The target is a peptidase, or possibly one domain of it, and the binder is a nanobody.

Target sequence: MIASFRHKGLKKLYEQGDRSKIAADYADKIERILARLDQAADPADMDLPGYRLHGLKGDLKGFWSVTVSGNWRIIFRFDDGHADDVDLIDYH

Starting nanobody: QVQLQESGGGLVQAGGSLRLSCAVSGIIDSIKVMYWYRQAPGKQRELVAIIDKSQNAEYADSAKGRFTISRDNTKNTVYLQMDNLKPEDTAVYYCNAARLPRPYWGQGTQVTVSS

The target's site is mostly helical, comprising Leu13, Tyr14 and a stretch from Asp28 to Gln39, bordered by loop residues Gly17, Leu48, Pro49 and Tyr51. Numbering is sequential along each chain, not by an antibody scheme. All structures and binding outcomes here are computed, and none has been measured.

### Design 1: three loops

Q: What happens with nanobody edits Lys32 to Arg, Gln55 to Gly and Leu100 to Phe? Lys32 touches target Glu31, Gln55 has no steady contact, and Leu100 rests on target Tyr14, Leu34 and Ala35.

A: Predicted binding is essentially unchanged. Arg32 gains a salt bridge to target Glu31 and Phe100 reaches target Asp38, but nanobody Pro101 leaves target Tyr14, perhaps offsetting the gains.

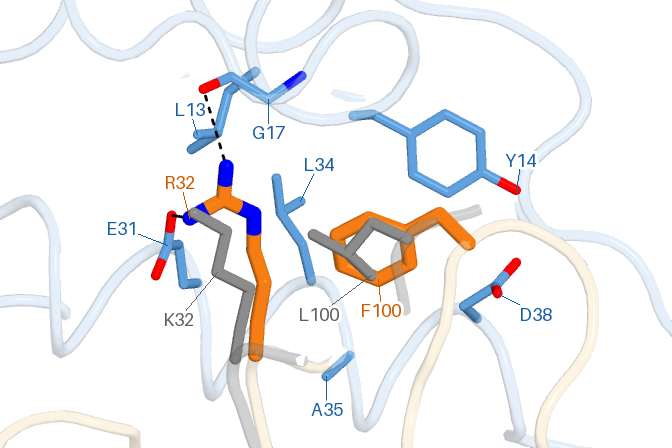
Leu100 to Phe and Lys32 to Arg near target Tyr14, Glu31 and Asp38, with old side chains gray, new ones orange and target residues blue. Each close-up shows one of several predicted models, with close polar atoms joined by dashes; the text follows the consensus of the predictions, so the two can differ.

### Design 2: smaller side chains

Q: Asp52 forms a salt bridge with target Arg32. How does Asp52 to Ser fare alongside Leu100 to Gly?

A: It falls far behind in the prediction, with no reliable pose. Losing either the charge or leucine's hydrophobic bulk could be responsible.

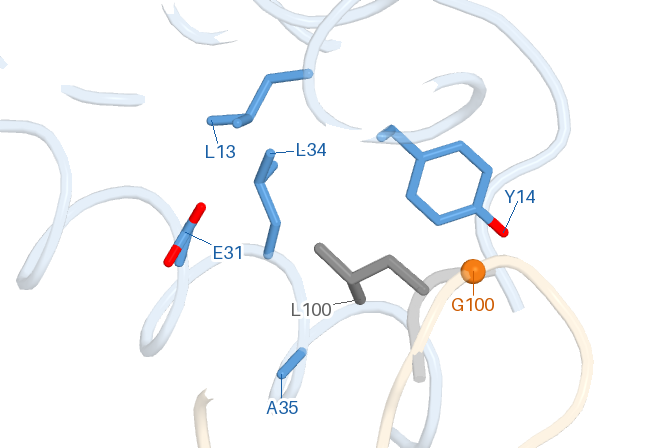
Leu100 to Gly, overlaid on the earlier pose, near target Tyr14, Leu34 and Ala35.

### Design 3: position 54

Q: Ser54 in CDR2 hydrogen-bonds to target Asp28. What does Ser54 to Arg do?

A: The design is predicted to bind worse, and its placement is uncertain. Although its charge complements the aspartate, arginine may be too long here.

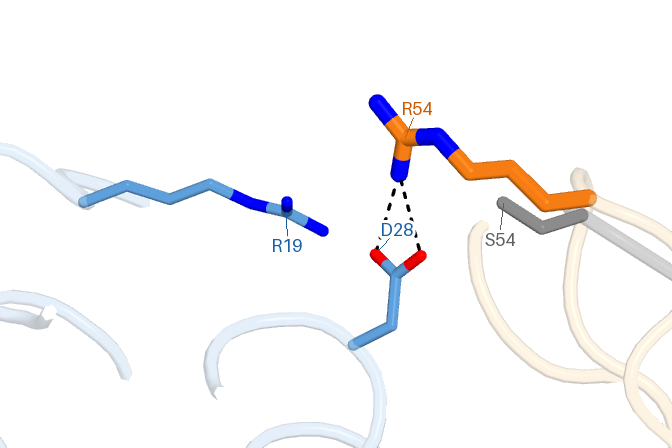
Ser54 to Arg near target Arg19 and Asp28.

### Design 4: position 32

Q: Lys32 in CDR1 touches target Glu31 and lies near the like-charged target Arg19. What about Lys32 to Arg alone?

A: The calculation finds little difference. The arginine pairs with target Asp28 and Glu31 but also presses against target Arg19, where repulsion may cancel the benefit.

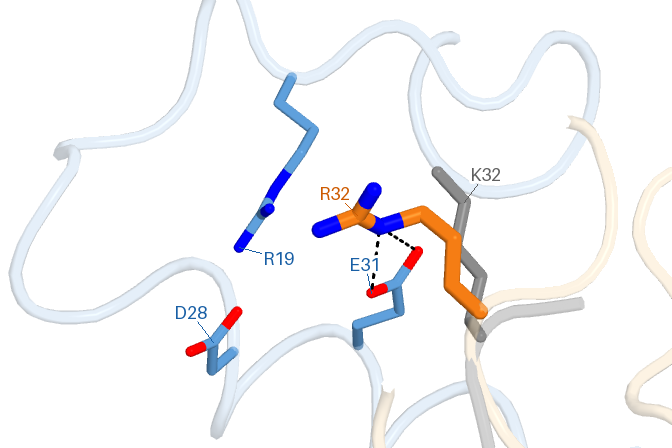
Lys32 to Arg near target Arg19, Asp28 and Glu31.

### Design 5: position 98

Q: Ala98 in CDR3 only grazes target Ala35 and Gln39. Does Ala98 to Val matter?

A: Predicted binding stays level. Valine settles against target Ala35 while nanobody Pro103 loses target Gln39, apparently an even trade.

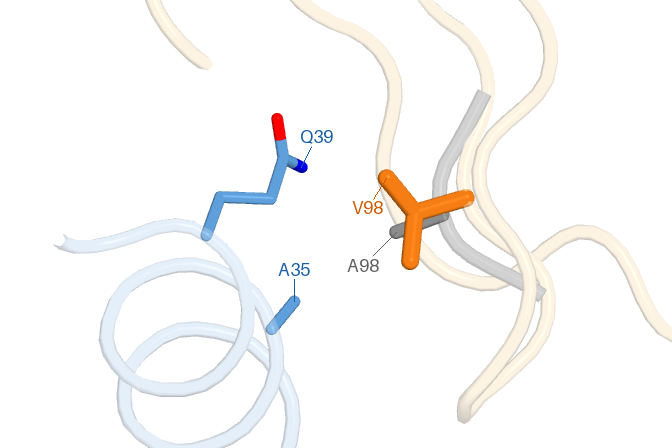
Ala98 to Val near target Ala35 and Gln39.

### Design 6: position 52

Q: Asp52 in CDR2 pairs with target Arg32 but also sits near the negative target Asp28. What follows from Asp52 to Gly?

A: It is strongly disfavored by the calculation, and no convincing complex forms. The salt bridge probably outweighs any repulsion, though glycine may also loosen the loop.

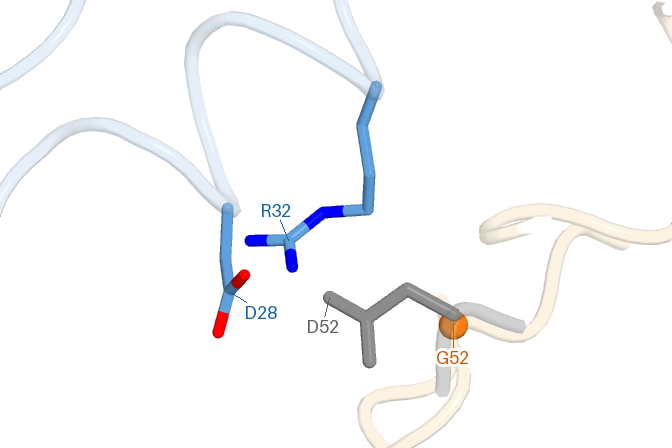
Asp52 to Gly near target Asp28 and Arg32.

### Design 7: changing charges

Q: What if Asp52 to Asn joins Asn96 to Lys and Pro101 to Glu? The originals contact target Arg32, Gln39 and Tyr14, respectively.

A: Predicted binding is greatly reduced, with no dependable pose. Removing the charge at 52 again is a plausible cause, but either new charge could contribute.

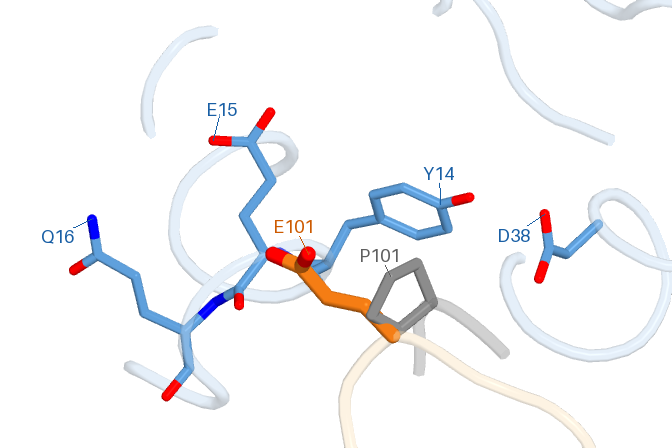
Pro101 to Glu, overlaid on the earlier pose, near target Tyr14, Glu15 and Asp38.

### Design 8: position 33

Q: Val33 in CDR1 lies against target Arg32 and Ala35. How does Val33 to Asp compare?

A: It comes out far behind, and the prediction cannot place it confidently. Despite the nearby arginine, burying a carboxylate against alanine is probably costly.

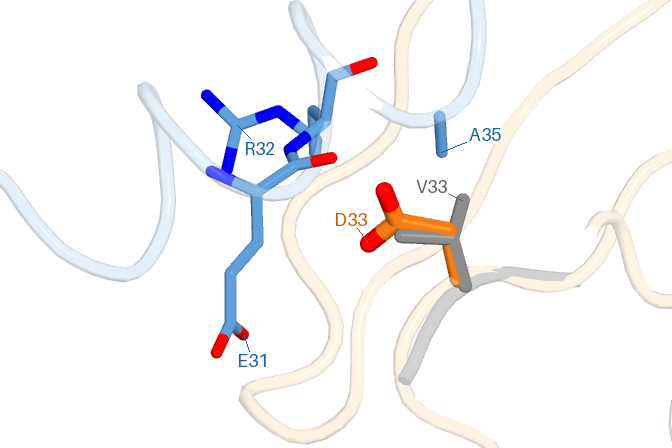
Val33 to Asp, overlaid on the earlier pose, near target Glu31, Arg32 and Ala35.

### Design 9: position 35

Q: Nanobody Tyr35 covers target Ala35 and hydrogen-bonds to the backbone of target Ala35 and Arg36. What about Tyr35 to Arg?

A: This design is predicted to bind much worse and lacks a settled pose. A positive charge likely fits poorly near target Arg32 and Arg36, and the ring's packing is gone.

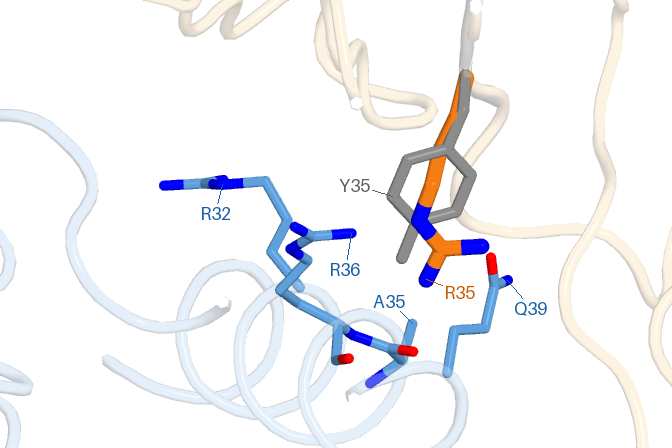
Tyr35 to Arg, overlaid on the earlier pose, near target Arg32, Ala35 and Arg36.

### Design 10: larger side chains

Q: In CDR3, Asn96 hydrogen-bonds to target Gln39 and Pro101 touches target Tyr14. What do Asn96 to Gln and Pro101 to Trp do?

A: The pair is disfavored by the calculation. Gln96 keeps the hydrogen bond, and Trp101 spreads over target Tyr14, Leu34 and Ala35. Nanobody Leu100 loses the first two of these, suggesting that tryptophan crowds it out.

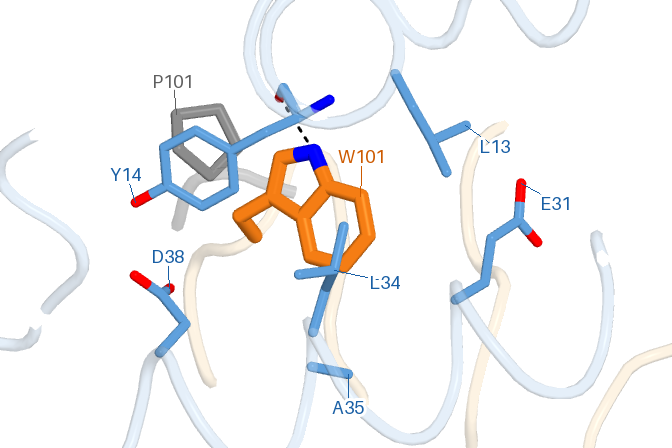
Pro101 to Trp near target Tyr14, Leu34 and Ala35.

### Design 11: position 99

Q: Arg99 in CDR3 makes no lasting target contact. What comes of Arg99 to Val?

A: Predicted binding is improved, and this replaces the starting nanobody as the running best. Valine makes no steady contact either, but neighboring Leu100 now reaches target Asp38. The effect may be indirect, through loop shape or charge.

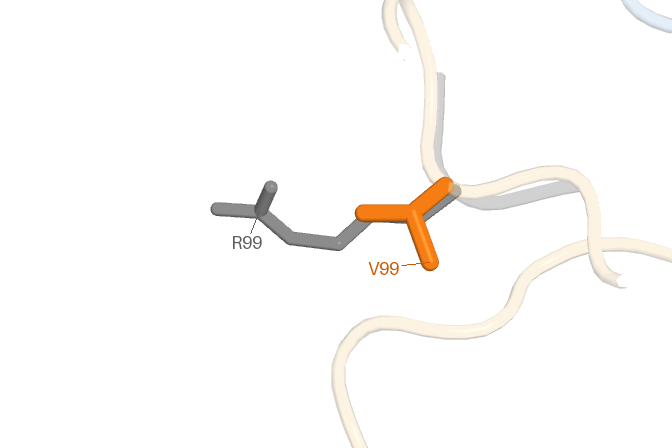
Arg99 to Val, with no target residue close enough to draw.

### Design 12: position 32 with Val99

Q: In the running best, Lys32 only brushes target Gly17 and Glu31. How does Lys32 to Arg fare here?

A: It comes out ahead in the prediction and is kept. The arginine forms a salt bridge with target Glu31 and hydrogen-bonds to the backbone of target Leu13 and Tyr14. Those backbone bonds, absent in designs 1 and 4, may explain the difference.

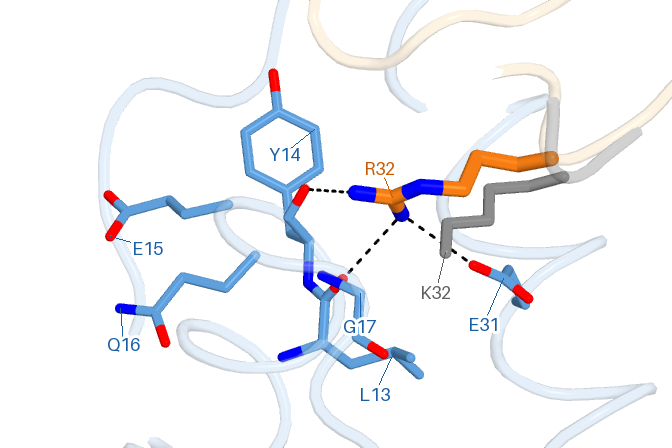
Lys32 to Arg near target Leu13, Tyr14 and Glu31.

### Design 13: positions 30, 54 and 100

Q: What about Ser30 to Ile, Ser54 to Tyr and Leu100 to Phe? Ser30 has no steady partner, Ser54 bonds to target Asp28, and Leu100 touches target Tyr14, Ala35 and Asp38.

A: Predicted binding drops sharply, and the pose is unreliable. Design 1 tolerates Phe100 and design 3 disfavors bulk at 54, so Tyr54 is a suspect, though Ile30 cannot be excluded.

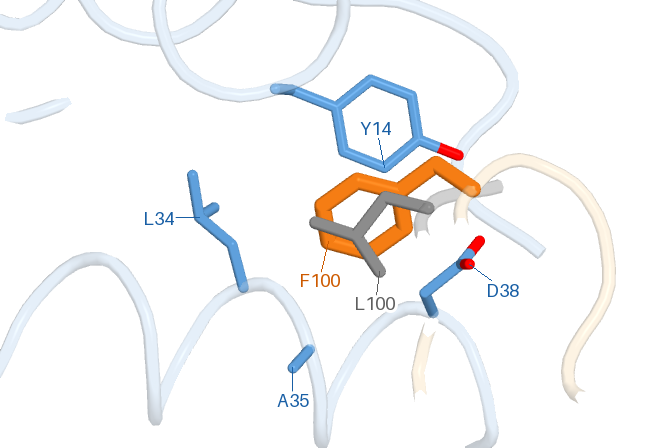
Leu100 to Phe near target Tyr14, Leu34, Ala35 and Asp38.

### Design 14: positions 57 and 100

Q: Ala57 in CDR2 has no regular target contact, while Leu100 retains those just described. What do Ala57 to Thr and Leu100 to Met do?

A: The pair is favored by the calculation and carried forward. Thr57 stays clear of the target, while Met100 adds target Leu34 to leucine's contacts. Flexible methionine may fill this patch better, but neither edit is tested alone.

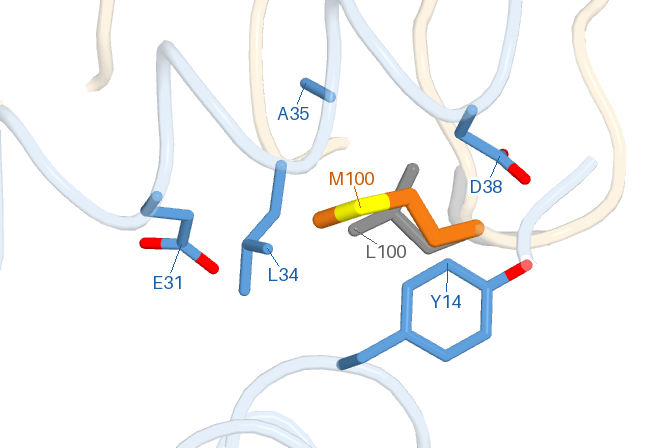
Leu100 to Met near target Tyr14, Leu34, Ala35 and Asp38.

### Design 15: positions 35, 56 and 102

Q: How do Tyr35 to Phe, Asn56 to Ser and Arg102 to Tyr fare? Tyr35 bonds to the backbone of target Ala35 and Arg36, Asn56 bonds to target Asp28, and Arg102 skims target Asp38.

A: The design is predicted to bind better and becomes the running best. Phe35 lies against target Ala35, Arg36 and Gln39, Ser56 grazes target Arg32, and Tyr102 has no steady contact. Nanobody Val33, Ile50 and Asp61 gain contacts with target Glu31, Arg32 and Pro49, respectively. Closer packing may outweigh the lost hydrogen bonds, though the three edits cannot be separated.

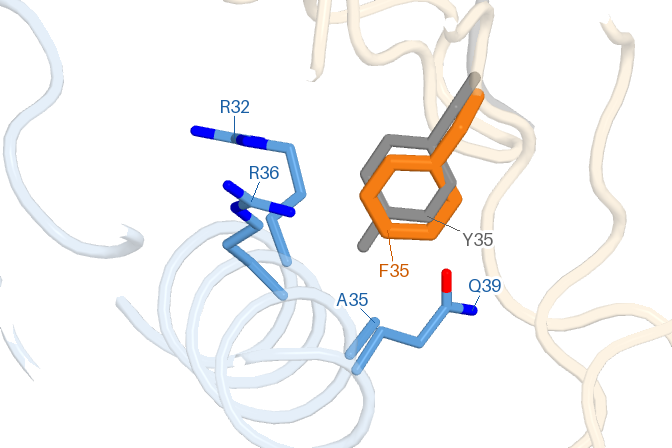
Tyr35 to Phe near target Ala35, Arg36 and Gln39.

### Design 16: position 100

Q: Met100 now rests on target Tyr14, Leu34 and Ala35. What does Met100 to Phe change?

A: Predicted binding is about the same, so methionine stays. The ring keeps those contacts and adds target Asp38, suggesting that either large hydrophobic side chain suits the patch.

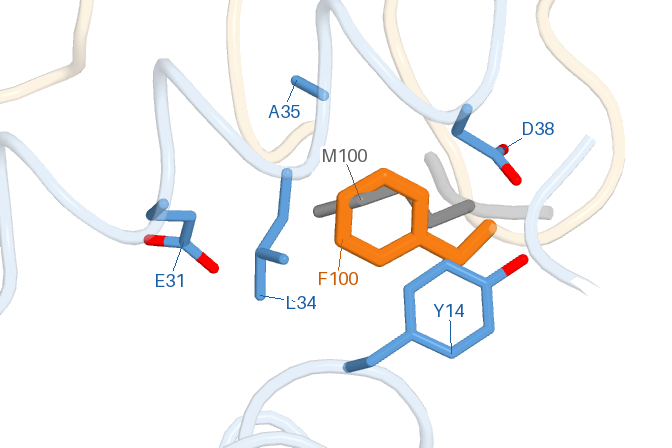
Met100 to Phe near target Tyr14, Leu34, Ala35 and Asp38.

### Design 17: position 101

Q: Pro101 sits against target Tyr14. What follows from Pro101 to Asp?

A: It comes out far behind in the prediction. Aspartate still touches the tyrosine but lies near the like-charged target Glu15, and nanobody Met100 shifts from its patch to target Glu15 and Gln16. Repulsion and the loss of proline's rigidity probably unsettle the loop.

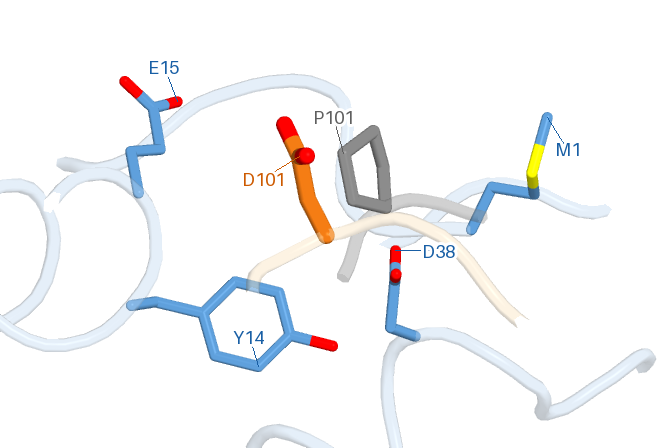
Pro101 to Asp near target Tyr14 and Glu15.

### What the target wants

Design 15 is the overall best, with a confidently modelled interface and far better predicted binding than the start. Its edits leave the nanobody with Arg32, Phe35, Ser56, Thr57, Val99, Met100 and Tyr102.

Final nanobody: QVQLQESGGGLVQAGGSLRLSCAVSGIIDSIRVMFWYRQAPGKQRELVAIIDKSQSTEYADSAKGRFTISRDNTKNTVYLQMDNLKPEDTAVYYCNAAVMPYPYWGQGTQVTVSS

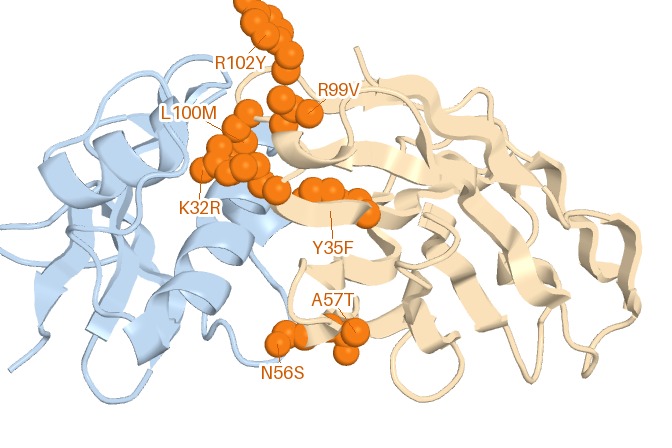
The final complex, with the target pale blue, the nanobody pale orange and changed side chains as orange spheres.

The predictions favor hydrophobic cover around target Ala35: valine at nanobody position 33, an aromatic ring at 35, and a large nonpolar side chain at 100 that reaches target Tyr14 and Leu34, with Pro101 beside it. Around this core they favor Asp52 paired with target Arg32, small Ser54 bonded to target Asp28 and, once Val99 is present, arginine at 32 paired with target Glu31. Nanobody Glu58, against target Arg32 and Tyr51, and Tyr37, against target Arg36 and Gln39, also anchor the modelled interface but are never varied.

The predictions disfavor removing the acid at 52, adding bulk at 54, placing aspartate at 33 or arginine at 35, and replacing Pro101, especially with a negative side chain.